Substitutions in a nanobody designed against a bacterial SUF system Fe-S cluster assembly protein

A surface that mixes acidic and nonpolar side chains asks two things of a binder: it must cover the hydrophobic groups while leaving nearby carboxylates and backbone groups with water or another hydrogen-bonding partner. The site considered here, formed by loops and helical segments of a bacterial SUF system Fe-S cluster assembly protein, posed this problem for a nanobody (VHH). All structures and effects on binding were computed, and none was measured.

Target sequence: MTDSPEPLEGAPLIAPSTTDHPLYDKVTEACRTVYDPEIPVNIYDLGLIYTVDISEENDVKIMMTLTAPGCPVAGDMPGWVAEAVEPLDGVKTVDVQLTWEPPWGMDMMSDEARLELGFM

Starting nanobody sequence: QVQLQESGGGLVQAGGSLRLSCAASGSVSRRRVMTWYRQAPGKQREWVATMLTPSLIFYASSVEGRFTLSRDNAKNTVYLQMNSLKPEDTAVYYCNLYQRGEHYWGQGTQVTVSS

Computed backbone of the complex, before any changes:
């Protein structure tokens, strides 16, 4: 039984995602290869990717957050996301930006990730 | 290839305290999630607390404010400090470790709270 929405929805400061772009699935799958140093769930299912916007010219803009502002090695994650997306066929440019609004919370994880981690 | 051993259970009077330990051995990953569950006789297993990271800890509403989860990385051990214990906390407590797509379970430790 699943009642899960998508991991990221409608945050007030985040631009809408371009989910109908041909590259969207490839970009989000690339994000699923990126992990927080301490958490055994990829950052997309963890809910750290707030938006993925891809222009008609295949310029990729990603807004993301971290689980906490003070995580010392997690600050490198925007670079890791860019490195995962840049080599994809068809991608022209990649711009990954951090935001702290809204702050990340456990409810941003996908239902599958929450079940896998043992939250009920 | 991870083994978990719970310890620290026992009999305690209501209002008392216990500290449970869950020691992990084997190939323990830096990327791990530690969870405590409990199961009373005839009841379904109940989620108690999860440490997603040492700074991101979540508790069931029934135990919040009374139980505290902590971790000693050098010993690969998670502790559940249980204060203000109630008879309804009586259960077998199970530790779970999630890493690399796999769940590992301990054998459980009995906690009995007498009134």
């Amino acid at each position: 039984m699943t009642d899960s929405p998508e991991p990221l929805e409608g945050a007030p400061l985040i631009a809408p995602s371009t989910t109908d772009h041909p590259l969207y699935d490839k970009v989000t799958e690339a994000c699923r290869t990126v992990y927080d140093p301490e958490i055994p769930v990829n950052i997309y299912d963890l809910g750290l990717i707030y938006t993925v916007d891809i222009s008609e010219e295949n310029d990729v803009k990603i807004m993301m957050t971290l689980t906490a502002p003070g995580c010392p090695v997690a600050g490198d994650m925007p670079g890791w996301v860019a490195e995962a997306v840049e080599p994809l066929d068809g991608v022209k440019t990649v711009d990954v930006q951090l935001t702290w609004e809204p702050p990340w919370g456990m409810d941003m994880m996908s239902d599958e990730a929450r079940l896998e981690l043992g939250f009920m | 290839q991870v083994q978990l051993q719970e310890s620290g259970g026992g009999l305690v009077q209501a209002g008392g305290s216990l500290r449970l330990s869950c020691a992990a051995s084997g190939s323990v990953s830096r990327r791990r999630v530690m969870t405590w569950y409990r199961q009373a006789p005839g009841k379904q297993r109940e989620w108690v607390a999860t440490m997603l990271t040492p700074s991101l800890i979540f508790y069931a509403s029934s135990v919040e404010g009374r139980f505290t989860l902590s971790r000693d990385n050098a010993k690969n051990t998670v502790y559940l400090q249980m204060n203000s214990l109630k008879p309804e906390d009586t259960a077998v407590y199970y530790c779970n470790l999630y890493q690399r797509g796999e769940h590992y379970w301990g054998q459980g430790t009995q906690v009995t709270v007498s009134s």

Residues were numbered sequentially along each chain, without an antibody numbering scheme. Each design was made from and compared with the parent sequence, meaning the best one up to that point, and its substitutions were kept only if it scored above that parent.

The first design combined V28I and V33I in CDR1 and scored below the starting sequence. Binder V28 had made no stable contact, whereas V33 had rested against target P40 and L117. Each substitution added only one carbon, but the variant could not be placed reliably on the target, so its contacts offered no explanation and neither change could be singled out.

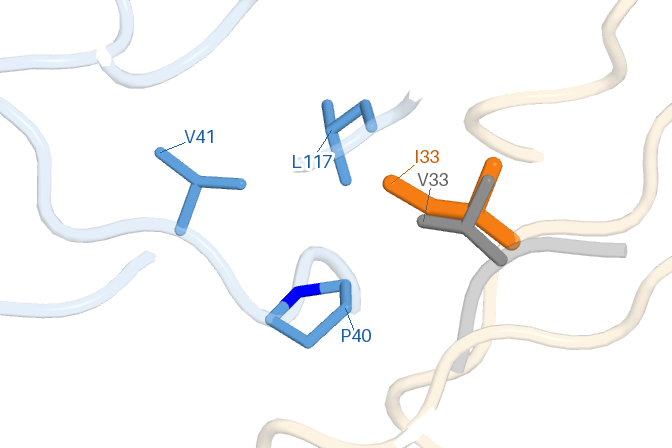
V33I near target P40, V41 and L117, with the old side chain in gray, the new one in orange and target residues in blue. In every panel, a dashed line is a polar contact in that particular model; the text counts only contacts that most of the models share.

T35M in CDR1 and H103N in CDR3 together scored level with the parent sequence. Methionine lay against target L117, which threonine had only grazed, while asparagine gave up the histidine's hydrogen bond to the backbone of target E116. Elsewhere, binder W47 reached target G118 and binder T50 bonded to the L117 backbone, but binder L56 left target W104. These changes may have offset one another.

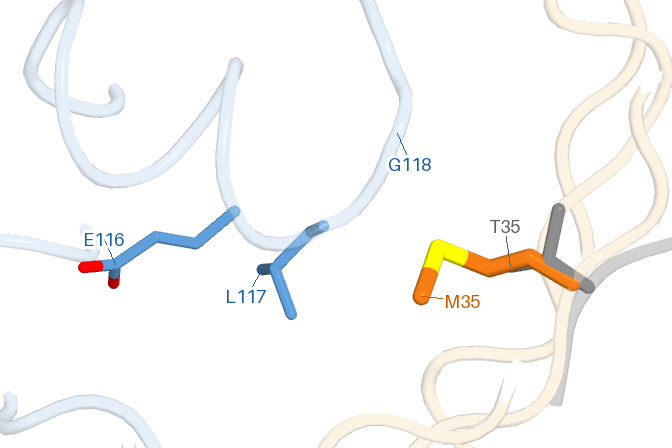
T35M beside target E116, L117 and G118.

T50V in CDR2 gave a predicted gain and was carried forward. Both side chains touched target F119, but valine carries a methyl group in place of the threonine hydroxyl, which probably suited the aromatic ring better at nearly the same size. New contacts joined binder W47, T53 and H103 to target M106, E38 and L117, respectively, although binder R31 lost touch with target I39.

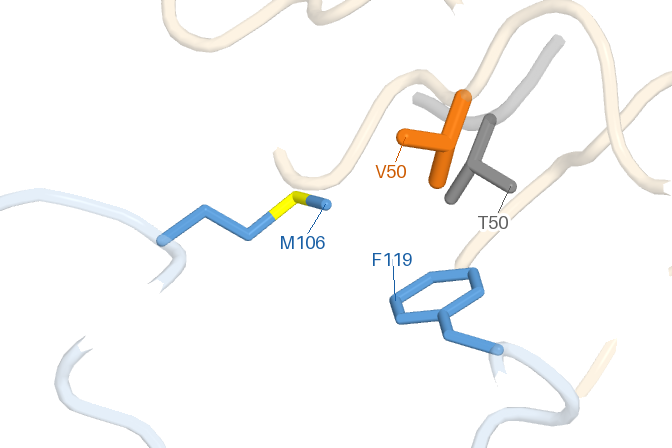
T50V with target M106 and F119.

Pairing R32H in CDR1 with Y98W in CDR3 produced a large predicted loss. Binder R32 had only brushed target E38 and P40, and histidine found no lasting partner. Tryptophan kept the tyrosine's contacts with target P40, E116 and L117, but its hydrogen bond went to the backbone of E116 instead of the side chain. Losing the bond between hydroxyl and carboxylate was a plausible cause, although the two substitutions were not separated.

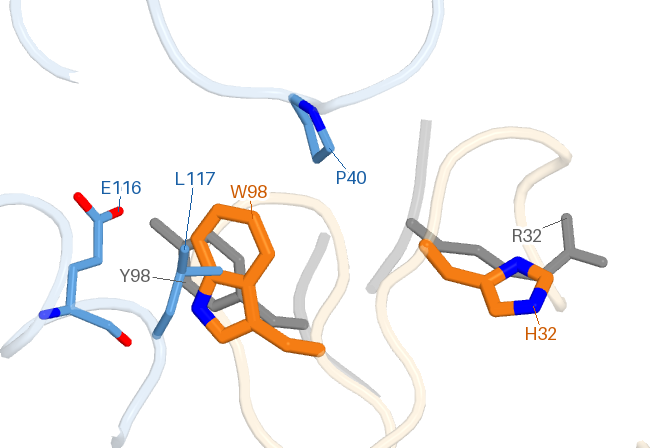
Y98W and R32H, shown with target P40, E116 and L117.

With R31W in CDR1, the design scored below the parent sequence. Arginine had hydrogen-bonded to the backbone of target D36 and P37 and lain along P37, E38 and P40. Tryptophan touched P37 and E38 and bonded to their backbone, but no longer reached D36 or P40, and binder L56 lost contact with target W104. A rigid, neutral ring appeared to fit this acidic loop less well than a flexible, positive side chain.

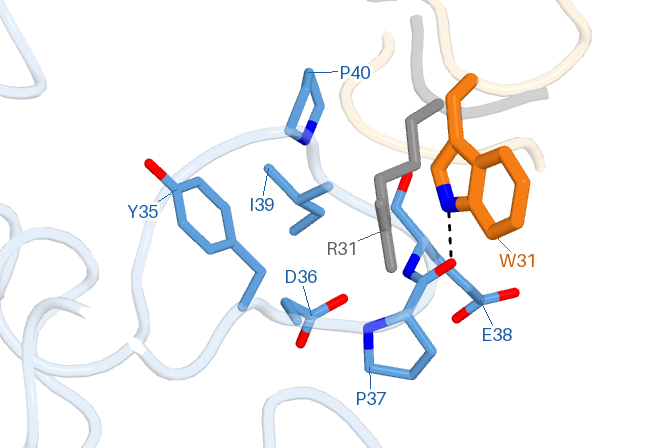
R31W next to the target loop from Y35 to P40.

The CDR2 substitutions L56A and I57L scored above the parent sequence, and both were retained. Alanine kept the contact with target T67 and gave up the one with W104, while binder position 57 had no persistent contact before or after. Binder L52 now met target W104, binder R31 regained target I39, and the backbones of binder R32 and target E38 formed a hydrogen bond. The smaller residue may have let the loops settle more closely, but a contribution from I57L could not be excluded.

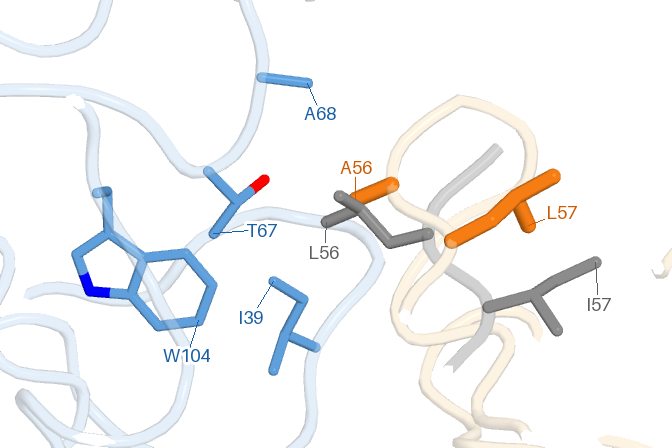
L56A and I57L with target I39, T67, A68 and W104.

F58N, also in CDR2, led to a predicted loss. Phenylalanine had spanned target W104 and M106, whereas asparagine touched only M106. The small polar amide was probably a poorer cover for these two nonpolar side chains.

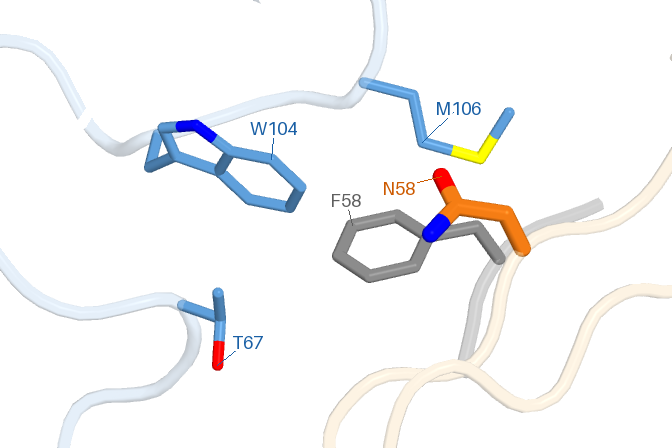
F58N near target T67, W104 and M106.

The R31L design scored far below the parent sequence. Arginine had bonded to the backbone of target D36 and contacted every residue from P37 to P40; leucine retained only E38. The backbone bond between binder R32 and target E38 also disappeared, as did the contacts of binder V33 with target P40 and L117. This suggested that the arginine helped hold the neighboring part of CDR1 against the target.

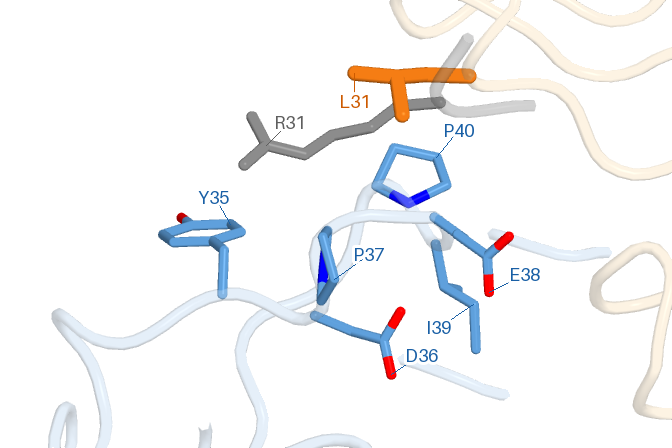
R31L alongside target residues Y35 to P40.

A large predicted loss followed Y98R in CDR3. Tyrosine had nestled among target P40, E116 and L117 and hydrogen-bonded to E116. No dependable arrangement of the complex emerged with arginine, leaving its contacts unknown. Although arginine can pair with glutamate, the position seemed to need the tyrosine's combination of ring and hydroxyl more than an opposite charge.

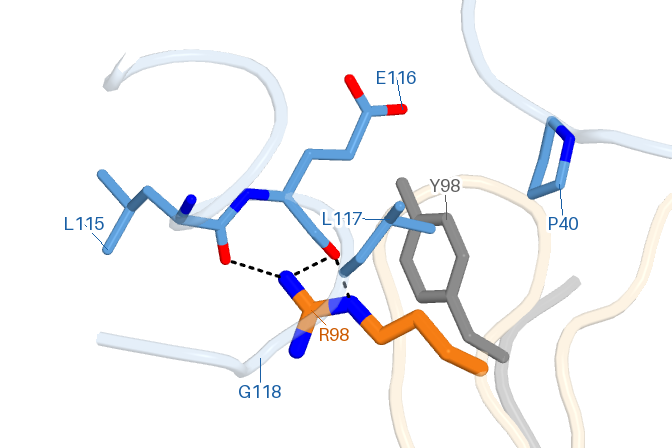
Y98R with target P40 and L115 to G118.

V33I in CDR1 and P54H in CDR2 brought a predicted gain, and this design became the parent sequence. Isoleucine touched target P40 and L117, as valine had. Proline had scarcely reached target E38, whereas histidine lay against it and hydrogen-bonded to it through both backbone and side chain. Binder framework residue R71 also formed a salt bridge with E38. These polar contacts were the likeliest explanation, but V33I was never tested alone, and its presence in both an earlier loss and this gain left its own effect open.

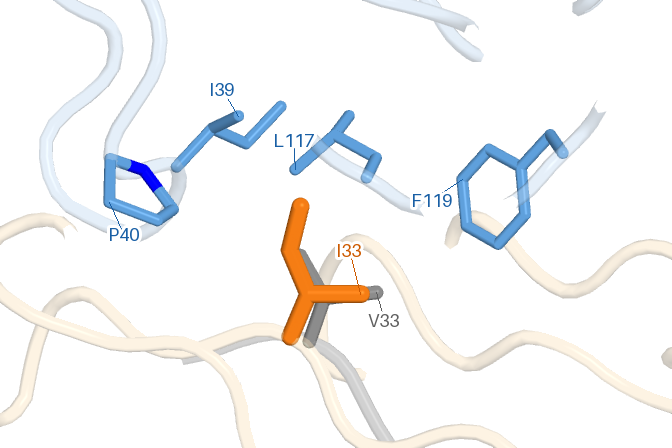
V33I among target I39, P40, L117 and F119.

R31N scored far below the new parent sequence. Like leucine, asparagine touched only target E38, giving up the bond to the D36 backbone and the contacts with P37, I39 and P40. Target E38 also lost its backbone bond to binder R32 and its salt bridge to binder R71. Aromatic, aliphatic and small polar replacements had thus all fallen short, suggesting a need for arginine's reach, charge and hydrogen-bond donors in some combination.

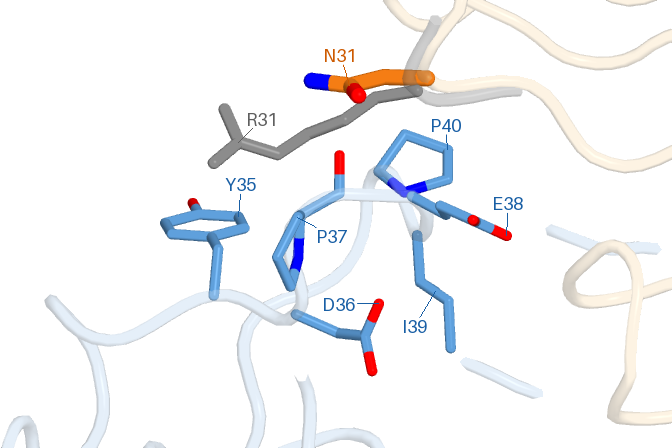
R31N and the target loop spanning Y35 to P40.

R32Y in CDR1 left predicted binding essentially unchanged. The hydrogen bond from this position to target E38 ran between backbones and persisted with tyrosine, which probably explained the tolerance. Binder H54 no longer packed against E38, at no evident overall cost.

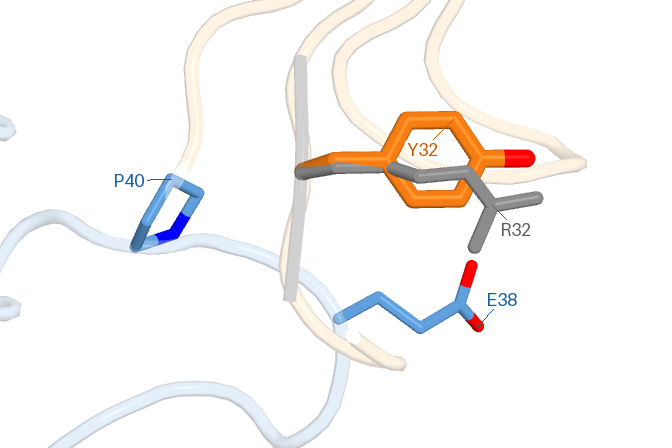
R32Y near target E38 and P40.

The design carrying T53G in CDR2 scored about the same as the parent sequence. Threonine had leaned on target E38 and I39, which glycine only skimmed, and the salt bridge from binder R71 to E38 was lost. In possible compensation, binder R31 gained a hydrogen bond to the backbone of target P37, and binder L52 reached target I39.

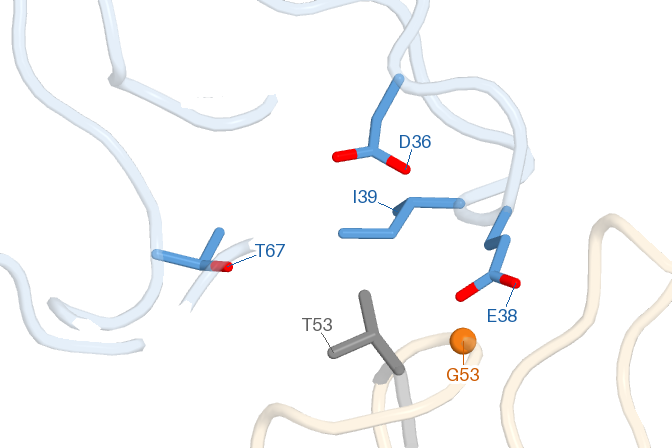
T53G with target D36, E38, I39 and T67.

Combining R32Y with G101S in CDR3 yielded neither a predicted gain nor a loss. Tyrosine again preserved the backbone bond to target E38, and binder H54 again lost its packing there. Serine, like glycine, made only glancing contact with target E116. Given the similar result for R32Y alone, G101S appeared to add little.

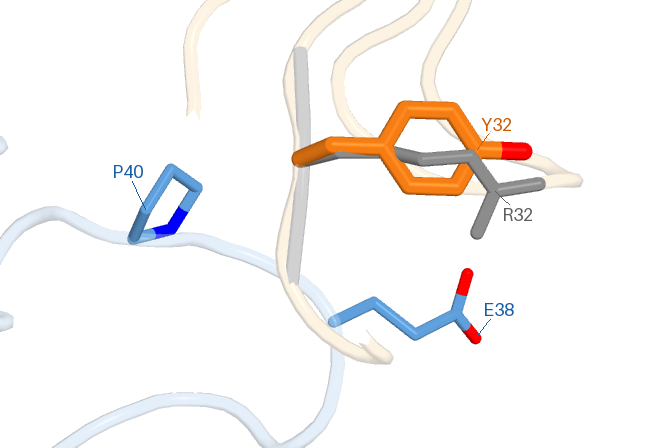
R32Y in the double substitution, with target E38 and P40.

T53H and H54N together scored far below the parent sequence. Binder T53 had contacted target E38 and I39, and binder H54 had both touched and hydrogen-bonded to E38. The modelled complex was too uncertain to show what replaced these interactions. Crowding by a larger residue at position 53, loss of the histidine at 54, or both could have been responsible.

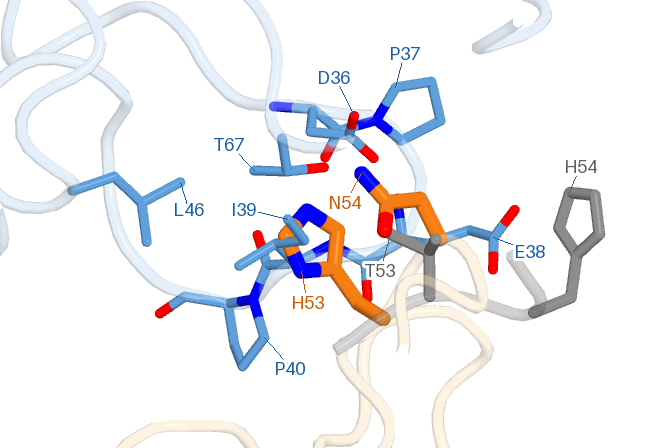
T53H and H54N laid onto the pose of the parent sequence, with target D36 to P40, L46 and T67.

For L52P with T53S, the outcome was a large predicted loss. Binder L52 had sat against target W104 and M109, and binder T53 against target E38 and I39, but the variant had no trustworthy placement. Because glycine had been tolerated at position 53, suspicion fell on the proline, which shortens the nonpolar side chain and constrains the backbone, although it was not tested alone.

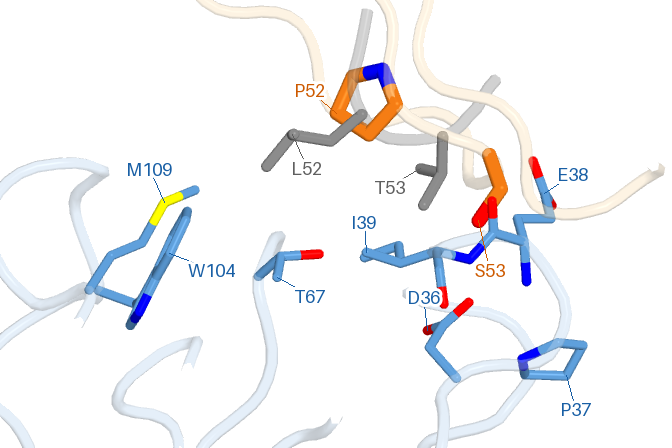
L52P and T53S superimposed on the pose of the parent sequence, with target D36 to I39, T67, W104 and M109.

The best design overall was the one that added V33I and P54H to T50V, L56A and I57L. It scored far above the starting sequence, and its interface was predicted with confidence.

Final nanobody sequence: QVQLQESGGGLVQAGGSLRLSCAASGSVSRRRIMTWYRQAPGKQREWVAVMLTHSALFYASSVEGRFTLSRDNAKNTVYLQMNSLKPEDTAVYYCNLYQRGEHYWGQGTQVTVSS

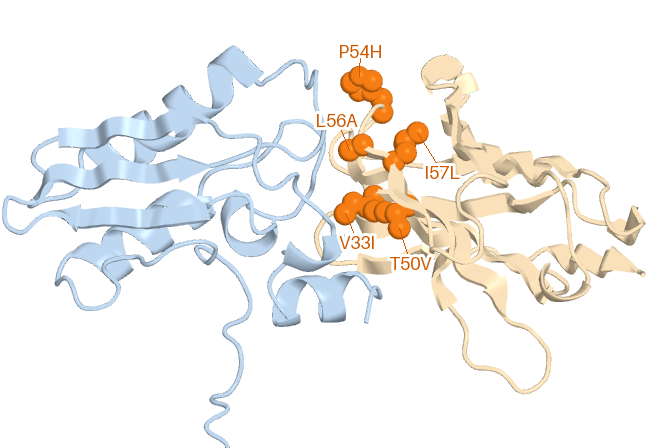
The final complex, with the target in pale blue, the binder in pale orange and side chains that differ from the start as orange spheres.

Overall, the predictions favored a binder that met the target's acidic D36 to P40 loop with hydrogen bonds and positive charge. Arginine at binder position 31 ran along that loop, while binder H54, R71 and the backbone of residue 32 converged on target E38. Tyrosine was favored at binder position 98, where it joined target P40, E116 and L117. The target's nonpolar residues were matched by nonpolar partners: binder W47 and V50 against M106 and F119, binder F58 against W104 and M106, binder L52 against W104 and M109, and a branched aliphatic residue at binder position 33 against P40 and L117. A small residue at binder position 56 was favored in combination with leucine at 57, and tyrosine at 32, glycine at 53 and serine at 101 were tolerated without benefit. The predictions argued against replacing binder R31 or Y98 or placing a small polar residue at 58 and, less certainly because the substitutions came in pairs, against proline at 52 or histidine at 53 with asparagine at 54.